The target is a transcriptional regulator of the TetR family, from Bhargavaea; the sequence used may be one domain of it. Regulators of this family typically bind DNA and release it when a small molecule binds.

The binder is a nanobody, a single antibody domain that usually grips its target through three loops, CDR1, CDR2 and CDR3. Every structure here was modelled, and every statement about binding is a computed prediction, not a laboratory measurement.

Target sequence: MTQELLLQAALQLYAKHGYQGASMRKIAEEVGIKPASIYFFFKNKEELFREVFKRTLARHNDAMRKTLQRHTDEPVEKIFAAMLRTTVDHHAGDRDEMATYISLVISPPTPDFQKQLDDYFSSFSIWLADALNDALRRDFPDITESEATSVIGQYVLLANGIFWSINIFSPNELAFQLRMAEQMLQASFTALQKKHN

Starting nanobody sequence: EVQLVESGGGLVQAGGSLRLSCAASGFNGILYVMTWYRQAPGKEREWVAAIDFTDDTTYADSVKGRFTISRDNSKNTVYLQMNSLKPEDTAVYYCNVIIYYVNRPARNYWGQGTQVTVSS

Folding the sequences together gives this model.
């Protein structure tokens, strides 16, 4: 209970003030405990934020994996669309989580946090590429490596274009961008269908 | 962990050839650009050649027509074939990869470098 409140306060202060501005004292004050008491839960600020960032990345990972699991038996074009939409849906409505995530991935506070990010994204990227390739080869057994890489590359660029816009644009503007991205992906799948069917 | 290991450097006479290799590990090739850079003593590191995930290639003017970049996706390896070498090509050659992730800024990774020495 108190540990969870401390982690949430740390996330919010980091989102608002950055790493340097999210002091252990301010985090304890936000939860309503004495500053010294925070050290019963976390040895230092680095250990506290290692857990904050670990959980932030785990929530991202879980959302993407659950979406793939829910759609695994659908046509590949629907799998790609669902994975694209989940990026938006996971982050929309939690501005502090999104601001924390953005600040972390753009400017990790220390080399140890940079390594934490590298480890996460290495594993996540391998899983995602393998999953999307498997779906493509299931539905297009004769697809070439160049064609598969191109479609996956389009997904990555579109997903990033929308993801970085989540905190900038209104819900209507995001919905428009998502529709446009889905249309662009569908055009690529239509071209594959014509070539291989 | 992303790792880049260059090989194939050495000493060669002017007019000769060398083939550099850059073996990459620790990432899946979703989107990336592999680039060769070089640095001569006392000079800034300069861009030489690049190849992207679609096999589109670009070259610095000083090496066009003499150097060819290529890749073998099955081995996650990029090559630099260097022909008609000149003493001015003497440098440490570095492999670089830019990896484009989902929901993370693109990241640069560097190899340790391999020495190329062209004698007159």
């Amino acid at each position: 209970m108190t540990q969870e409140l401390l982690l949430q306060a740390a996330l919010q202060l980091y989102a608002k003030h950055g790493y340097q501005g999210a002091s252990m004292r301010k985090i304890a004050e936000e939860v309503g405990i004495k500053p010294a008491s925070i050290y019963f839960f976390f040895k230092n600020k680095e250990e506290l934020f290692r857990e904050v960032f670990k959980r932030t990345l785990a929530r991202h990972n879980d959302a993407m994996r659950k979406t793939l699991q829910r759609h695994t038996d659908e046509p590949v074009e629907k799998i790609f669309a669902a994975m694209l939409r989940t990026t938006v849906d996971h982050h929309a409505g939690d501005r502090d989580e999104m601001a924390t995530y953005i600040s972390l991935v753009i400017s990790p506070p220390t080399p140890d946090f940079q390594k934490q990010l590298d480890d996460y994204f290495s594993s996540f990227s391998i899983w995602l590429a393998d999953a999307l390739n498997d779906a493509l080869r299931r539905d297009f057994p004769d697809i070439t490596e160049s064609e598969a890489t191109s479609v996956i590359g389009q997904y990555v660029l579109l997903a990033n274009g929308i993801f970085w816009s989540i905190n900038i644009f209104s819900p209507n503007e995001l919905a428009f961008q998502l529709r446009m991205a889905e249309q662009m992906l569908q055009a690529s799948f239509t071209a594959l269908q014509k070539k291989h069917n | 962990e992303v790792q880049l290991v260059e090989s194939g450097g050495g000493l060669v006479q002017a007019g000769g050839s060398l083939r550099l290799s850059c073996a990459a590990s620790g990432f899946n090739g979703i989107l990336y650009v592999m680039t060769w850079y070089r640095q001569a003593p006392g000079k800034e590191r300069e861009w030489v050649a690049a190849i992207d995930f679609t096999d589109d290639t670009t070259y610095a003017d000083s090496v066009k027509g003499r150097f060819t970049i290529s890749r073998d996706n099955s081995k996650n390896t990029v090559y630099l074939q260097m022909n008609s070498l000149k003493p001015e090509d003497t440098a440490v050659y570095y492999c670089n990869v830019i990896i484009y992730y989902v929901n993370r800024p693109a990241r640069n990774y560097w190899g340790q470098g391999t020495q190329v020495t062209v004698s007159s």

Residues are numbered sequentially along each chain, so the nanobody numbers follow no antibody scheme.

The site was built from the target's helices. It offered a greasy surface, including V105, L117, F121, L128, V156, F163 and W164, interspersed with polar residues such as Q114, S122 and N160 and with the acids D118, D130 and E145. In the starting model, CDR3 covered much of this surface: the binder's Y101 lay against F121, V102 against L128 and V156, R104 against L117, D118 and F121, and P105 against V105, I106 and W164. CDR1 added I30 and L31, CDR2 added F53, and the framework residue N73 hydrogen-bonded to E145.

The mutations N28D, in CDR1, and Y101W, in CDR3, were made together in the starting design. All told, the double mutant was predicted to bind the target far more weakly, so the starting design remained the best. N28 had rested on the target's I126, while Y101 had packed on F121 and hydrogen-bonded to N160 through its backbone. The model gave no trustworthy placement for the mutant, so its new contacts cannot be read. One plausible factor is that D28 put a negative charge in a region that already held the target's D130.

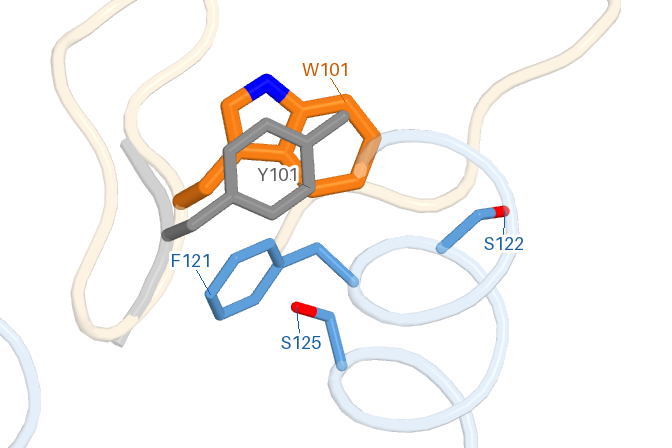
The binder mutation Y101W, with the old side chain in gray, the new one in orange and the target's F121, S122 and S125 in blue. Dashes in these pictures mark polar contacts in a single prediction; the text counts only contacts that most of the models share.

R107E and Y109R both fell near the end of CDR3. Swapped into the best design so far, the pair was predicted to impair binding to the target, and neither was kept. R107 had only grazed the target's Q114 and D118, and Y109 had only grazed D118; neither replacement held a steady contact. Elsewhere, the binder's F53 gained G153, but Y101 lost F121. E107 was probably ill suited to this spot, because its negative charge would be repelled by D118.

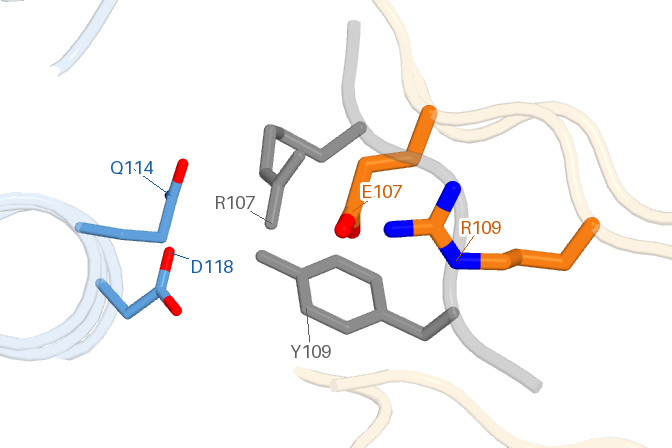
The binder mutations R107E and Y109R near the target's Q114 and D118.

The binder was next changed by F53V, in CDR2, and P105V, in CDR3. What followed for predicted binding was no net effect, and the best design so far stood. V53 still touched the target's T149, as F53 had. The binder's new valine at 105 kept I106 and W164 but lost the target's own V105, and L31 lost V156. The likely reason for so small a change is that both replacements were still hydrophobic and preserved most of the local packing.

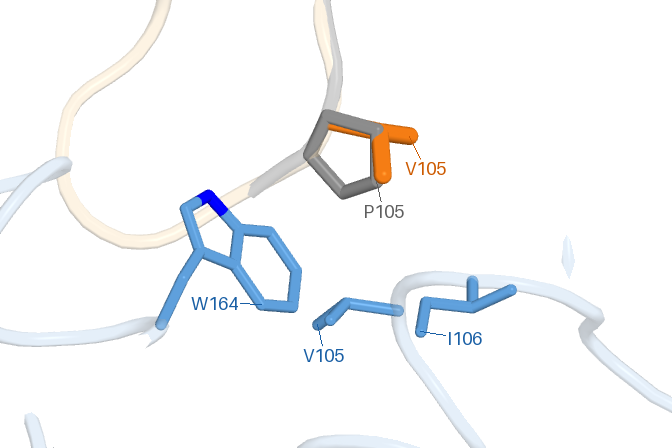
The binder mutation P105V beside the target's V105, I106 and W164.

The next mutant combined G26N, in CDR1, with P105E. From what the model said, this pair likely diminished binding, and by a large margin, so it was dropped. G26 had made a backbone hydrogen bond to the target's S122, and P105 had sat among V105, I106 and W164. No reliable arrangement of the mutant emerged. A charged glutamate was probably a poor replacement for proline in that greasy pocket, though the share of the loss due to G26N is unknown.

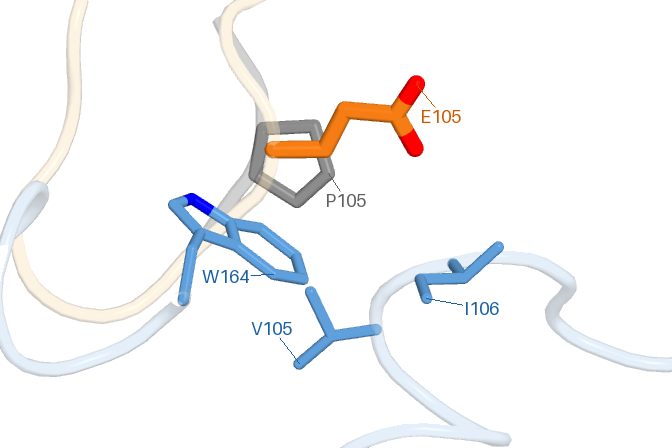
The binder mutation P105E beside the target's V105, I106 and W164.

G26K and R104A came next. All told, this mutant was predicted to bind the target no differently, and the best design so far was left unchanged. K26 found no steady partner on the target. R104 had packed on L117, D118 and F121 and formed a salt bridge with D118; A104 kept only F121. V102 gained F124, while P105 lost I106. The contacts do not explain why losing the salt bridge cost so little.

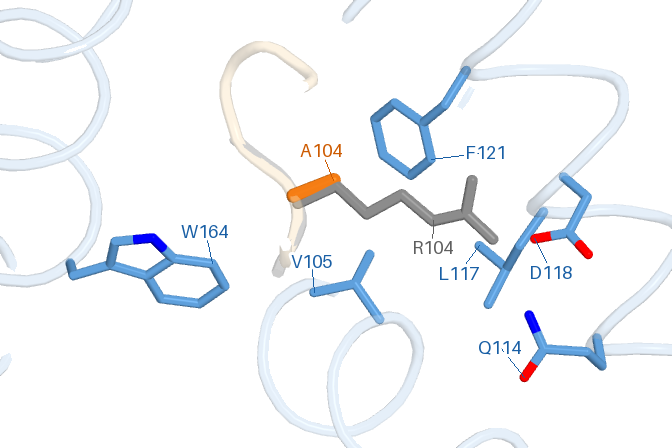
The binder mutation R104A, with the target's V105, Q114, L117, D118, F121 and W164.

L31I, in CDR1, was paired with P105V. Swapped into the best design so far, the two were predicted to impair binding severely, and they were not carried forward. L31 had packed on the target's G153 and V156, and P105 on V105, I106 and W164. The mutant's pose was too uncertain to show what replaced those contacts. P105V had been tolerated alongside F53V, so it is unlikely to account for the loss by itself; the contacts do not settle whether L31I or the combination was to blame.

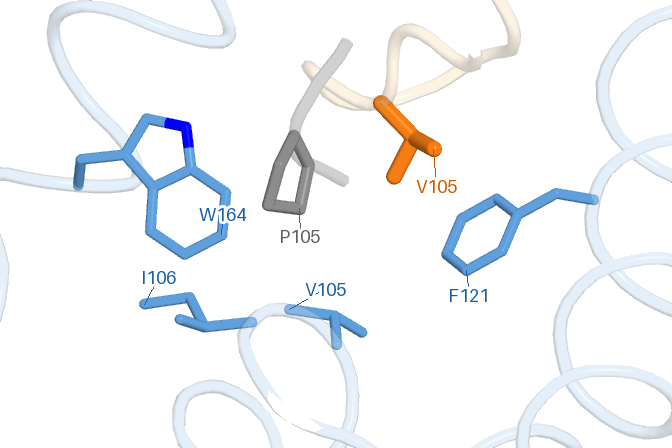
The binder mutation P105V, laid onto the earlier design's pose, with the target's V105, I106, F121 and W164.

The same two positions were then changed by L31D and P105M. What followed for predicted binding was a large impairment, and the best design so far was retained. Again the model could not settle on a binding arrangement, so only the old contacts are known: L31 against G153 and V156, and P105 against V105, I106 and W164. Placing a charged aspartate where leucine had met V156 probably hurt, while the effect of the methionine remains unresolved.

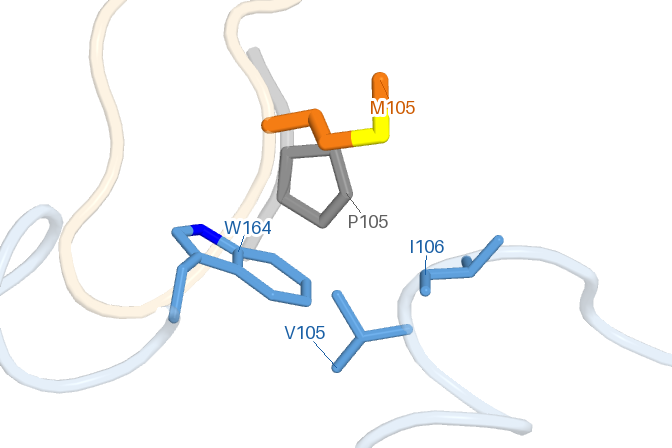
The binder mutation P105M beside the target's V105, I106 and W164.

The mutations R104E and Y109F were both in CDR3. From what the model said, they likely diminished binding greatly, and they were discarded. R104 had held D118 by a salt bridge while lying against L117 and F121; Y109 had only brushed D118. The mutant had no dependable pose. The clearest suspect is charge: E104 would face the acidic D118 with a like charge, whereas the neutral A104 had been tolerated alongside G26K.

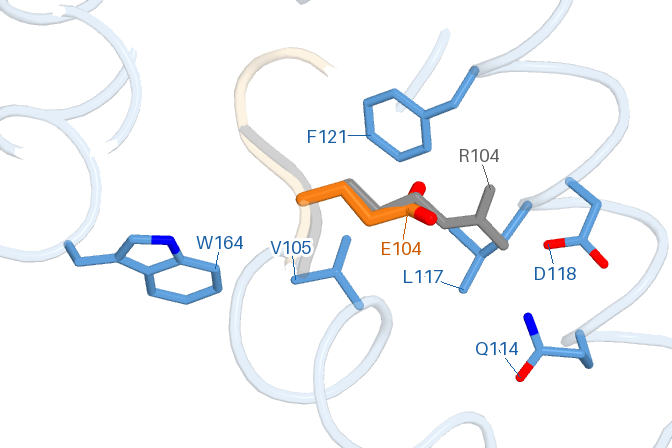
The binder mutation R104E, with the target's V105, Q114, L117, D118, F121 and W164.

F53M, in CDR2, and Y101K, in CDR3, formed the next mutant. All told, it was predicted to bind the target far more weakly, and the best design so far was still the starting one. F53 had rested on T149, and Y101 had packed on F121 besides its backbone bond to N160. No credible pose showed what became of either. Lysine's charge probably suited the surface of F121 less well than tyrosine's ring did, but the effect of F53M cannot be separated.

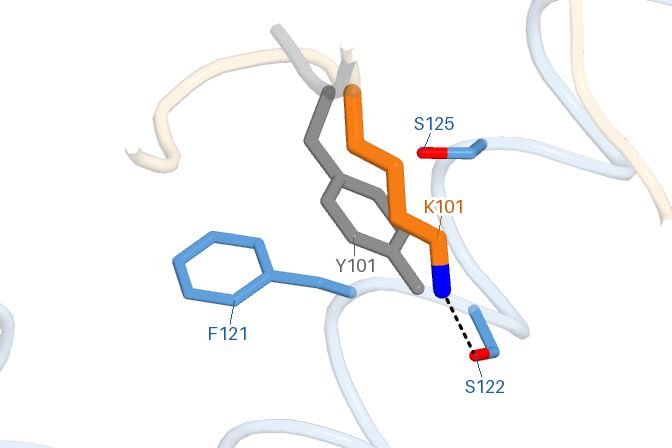
The binder mutation Y101K beside the target's F121, S122 and S125.

N28R and R104Y were then introduced together. Swapped into the best design so far, they were predicted to boost binding to the target, and both were carried forward. R28 kept I126 and added a salt bridge with D130. Y104 packed on V105, L117, D118 and F121, and its side chain hydrogen-bonded to Q114 and to both the side chain and backbone of D118. Y101 also gained S122, and V102 gained F124 and a backbone hydrogen bond to S125; N103 lost the target's Y101, and P105 lost I106. The gain probably reflects a positive charge meeting D130 and an aromatic, hydrogen-bonding residue meeting a mixed greasy and polar patch, in unknown proportions.

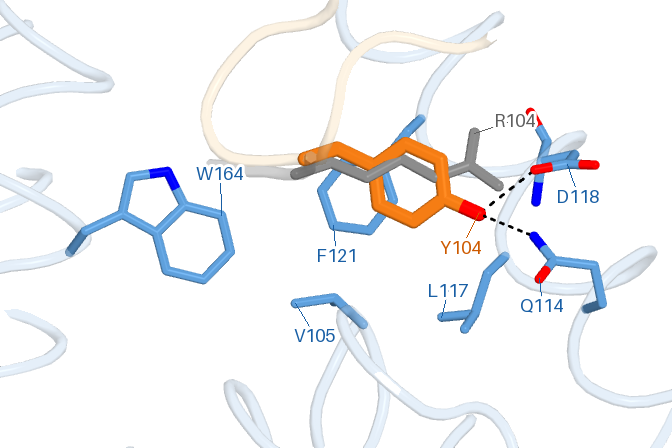
The binder mutation R104Y, with the target's V105, Q114, L117, D118, F121 and W164.

In this new best design, R107 also formed a salt bridge with D118. The binder was changed by Y104F and R107I, and what followed for predicted binding was a large impairment; neither mutation was kept. F104 still packed on V105, L117 and F121 but lost D118 and every hydrogen bond, while I107 merely skimmed D118. Y101 gained S125. The likely reason is that the pair removed both the tyrosine's hydroxyl and the arginine's charge from the surroundings of D118.

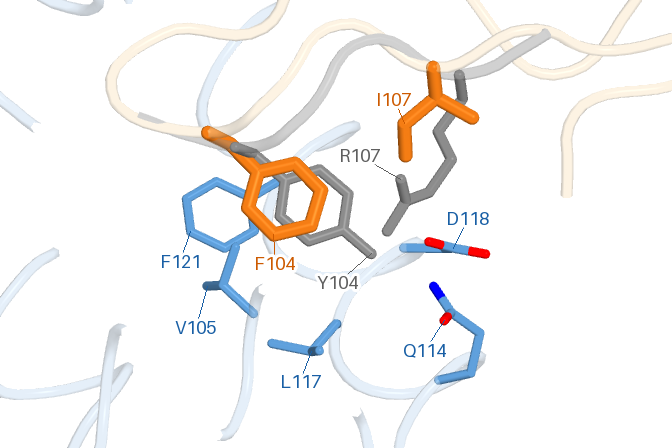
The binder mutations Y104F and R107I, with the target's V105, Q114, L117, D118 and F121.

N103F was tried with Y104R, which restored the starting arginine. From what the model said, the pair likely had no effect on binding, so the best design so far did not change. N103 had packed on F163 and hydrogen-bonded to N160 through its backbone. F103 kept both and reached H60, M64, T87, F124, A159 and the target's Y101, to which its backbone also bonded. R104 regained a salt bridge with D118 and bonded to Q114, but lost V105. Y101 lost S122, and V102 lost F124 and S125. The added aromatic packing was perhaps offset by these losses.

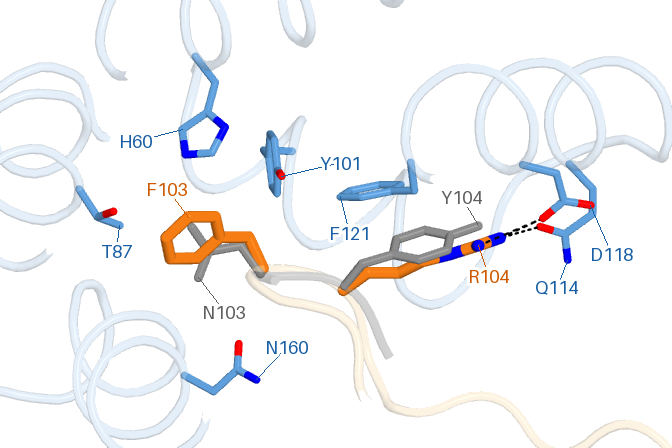
The binder mutations N103F and Y104R, with the target's H60, T87, Y101, Q114, D118, F121 and N160.

R28L, in CDR1, and R107Y, in CDR3, were combined next. All told, the mutant was predicted to bind the target more weakly, and neither mutation was kept. R28 had packed on I126 and paired with D130, whereas L28 had no steady contact. R107 had paired with D118; Y107 instead hydrogen-bonded to Q114. The probable cause is the loss of two positive charges that had each met an acid on the target.

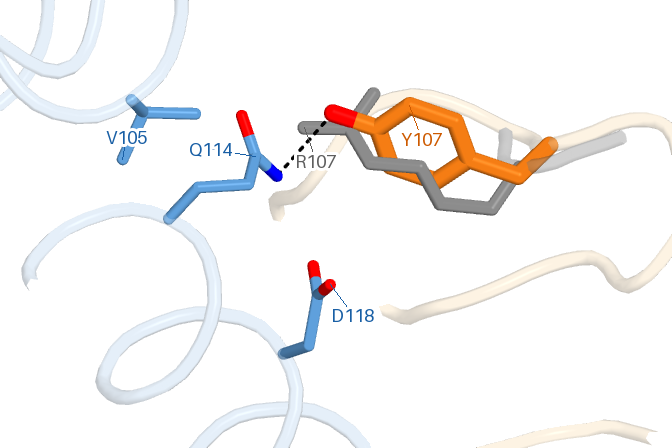
The binder mutation R107Y beside the target's V105, Q114 and D118.

Y101L and N103F, neighbors in CDR3, were then tested together. Swapped into the best design so far, they were predicted to boost binding to the target, and both were carried forward. L101 lost the packing on F121 and S122 but kept its backbone hydrogen bond to N160. F103 packed on H60, M64, T87, F124, A159 and F163, with backbone bonds to N160 and the target's Y101. V102 gained S125, and P105 lost W164. The large aromatic ring at 103 probably helped by filling more of the greasy surface, though the two mutations were not separated.

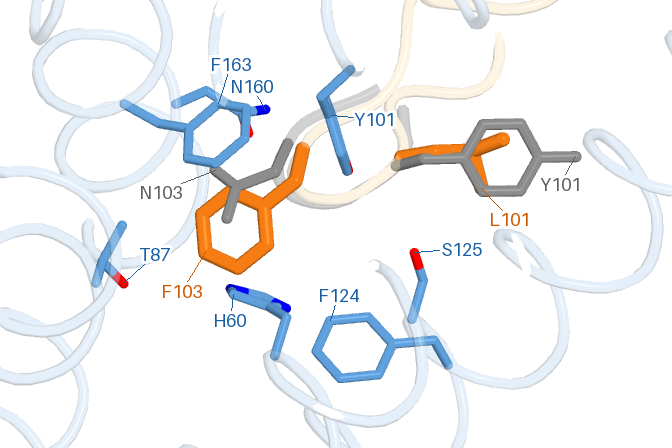
The binder mutations N103F and Y101L, with the target's H60, T87, Y101, F124, S125, N160 and F163.

I30V, in CDR1, was joined with another test of Y104R. The binder was changed by both, and what followed for predicted binding was a large impairment; the best design so far kept I30 and Y104. I30 had packed on A129, while Y104 had its broad packing and its bonds to Q114 and D118. The mutant's pose was not reliable enough to interpret. Y104R had been neutral alongside N103F, and I30V was a modest trim of a hydrophobic side chain, so the contacts do not explain so large a loss.

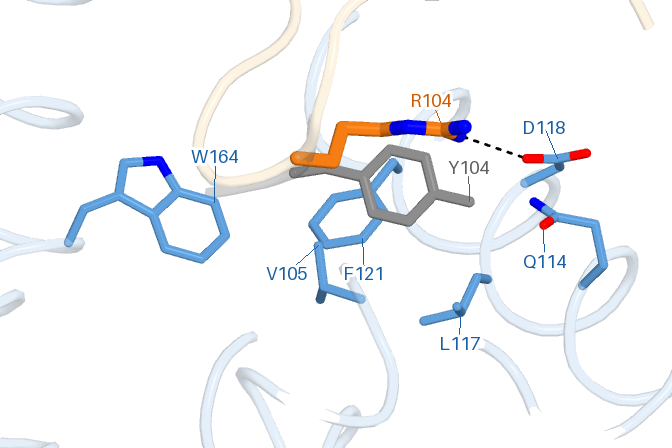
The binder mutation Y104R, with the target's V105, Q114, L117, D118, F121 and W164.

G29H, in CDR1, and F53S, in CDR2, made up a further mutant. From what the model said, the pair likely enhanced binding, and both mutations were kept. G29 had made no steady contact; H29 hydrogen-bonded to S122 and packed on I126. F53 had packed on T149 and G153, with a backbone bond to T149, but S53 only skimmed T149. T54 now packed on T149, and L101 on S125. The contacts H29 gained probably outweighed those lost at 53.

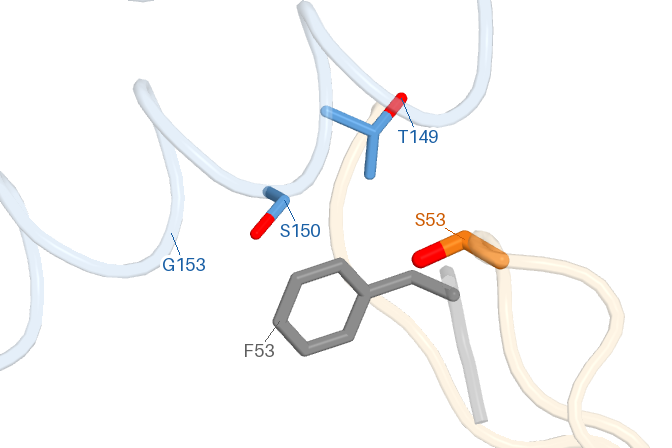
The binder mutation F53S beside the target's T149, S150 and G153.

That mutant was the best design overall, predicted to bind far more strongly than the starting nanobody. It carried N28R, G29H, F53S, Y101L, N103F and R104Y.

Final nanobody sequence: EVQLVESGGGLVQAGGSLRLSCAASGFRHILYVMTWYRQAPGKEREWVAAIDSTDDTTYADSVKGRFTISRDNSKNTVYLQMNSLKPEDTAVYYCNVIIYLVFYPARNYWGQGTQVTVSS

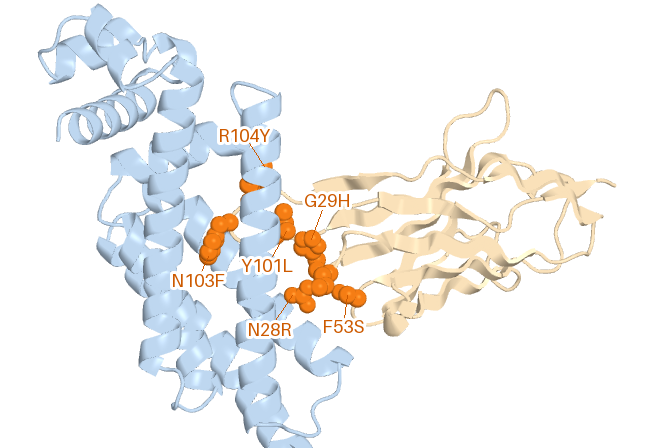
The whole final complex, with the target in pale blue, the binder in pale orange and the side chains that differ from the start as orange spheres.

Taken together, the predictions favor a binder that fills this target's greasy helical surface with CDR3 and meets its acids with positive charge or hydrogen bonds. At 103, a large aromatic such as phenylalanine reached the most target residues, although it was predicted to help only in company with Y101L. At 104, tyrosine combined packing with hydrogen bonds around D118; alanine and arginine were each tolerated in one pairing, while glutamate appeared in a much weaker one. At 107, arginine is favored for its salt bridge with D118, since every pair that replaced it was predicted to be worse.

In CDR1, arginine at 28 suited D130, and histidine at 29 added contacts with S122 and I126. I30 and L31 are best left as they are, because every pair that altered them lost heavily, though neither was tested alone. Position 101 accepted leucine, whereas the pairs containing tryptophan or lysine did badly. Position 105 is safest as proline: valine had mixed results, and the pairs with glutamate or methionine fared far worse. Position 53 did not need a large hydrophobic residue, as serine was part of the best design. Above all, the predictions advise against placing acids opposite D118 or D130, or charge where the binder meets the greasy surface. Because the mutations were made in pairs, these remain preferences to test, not settled rules.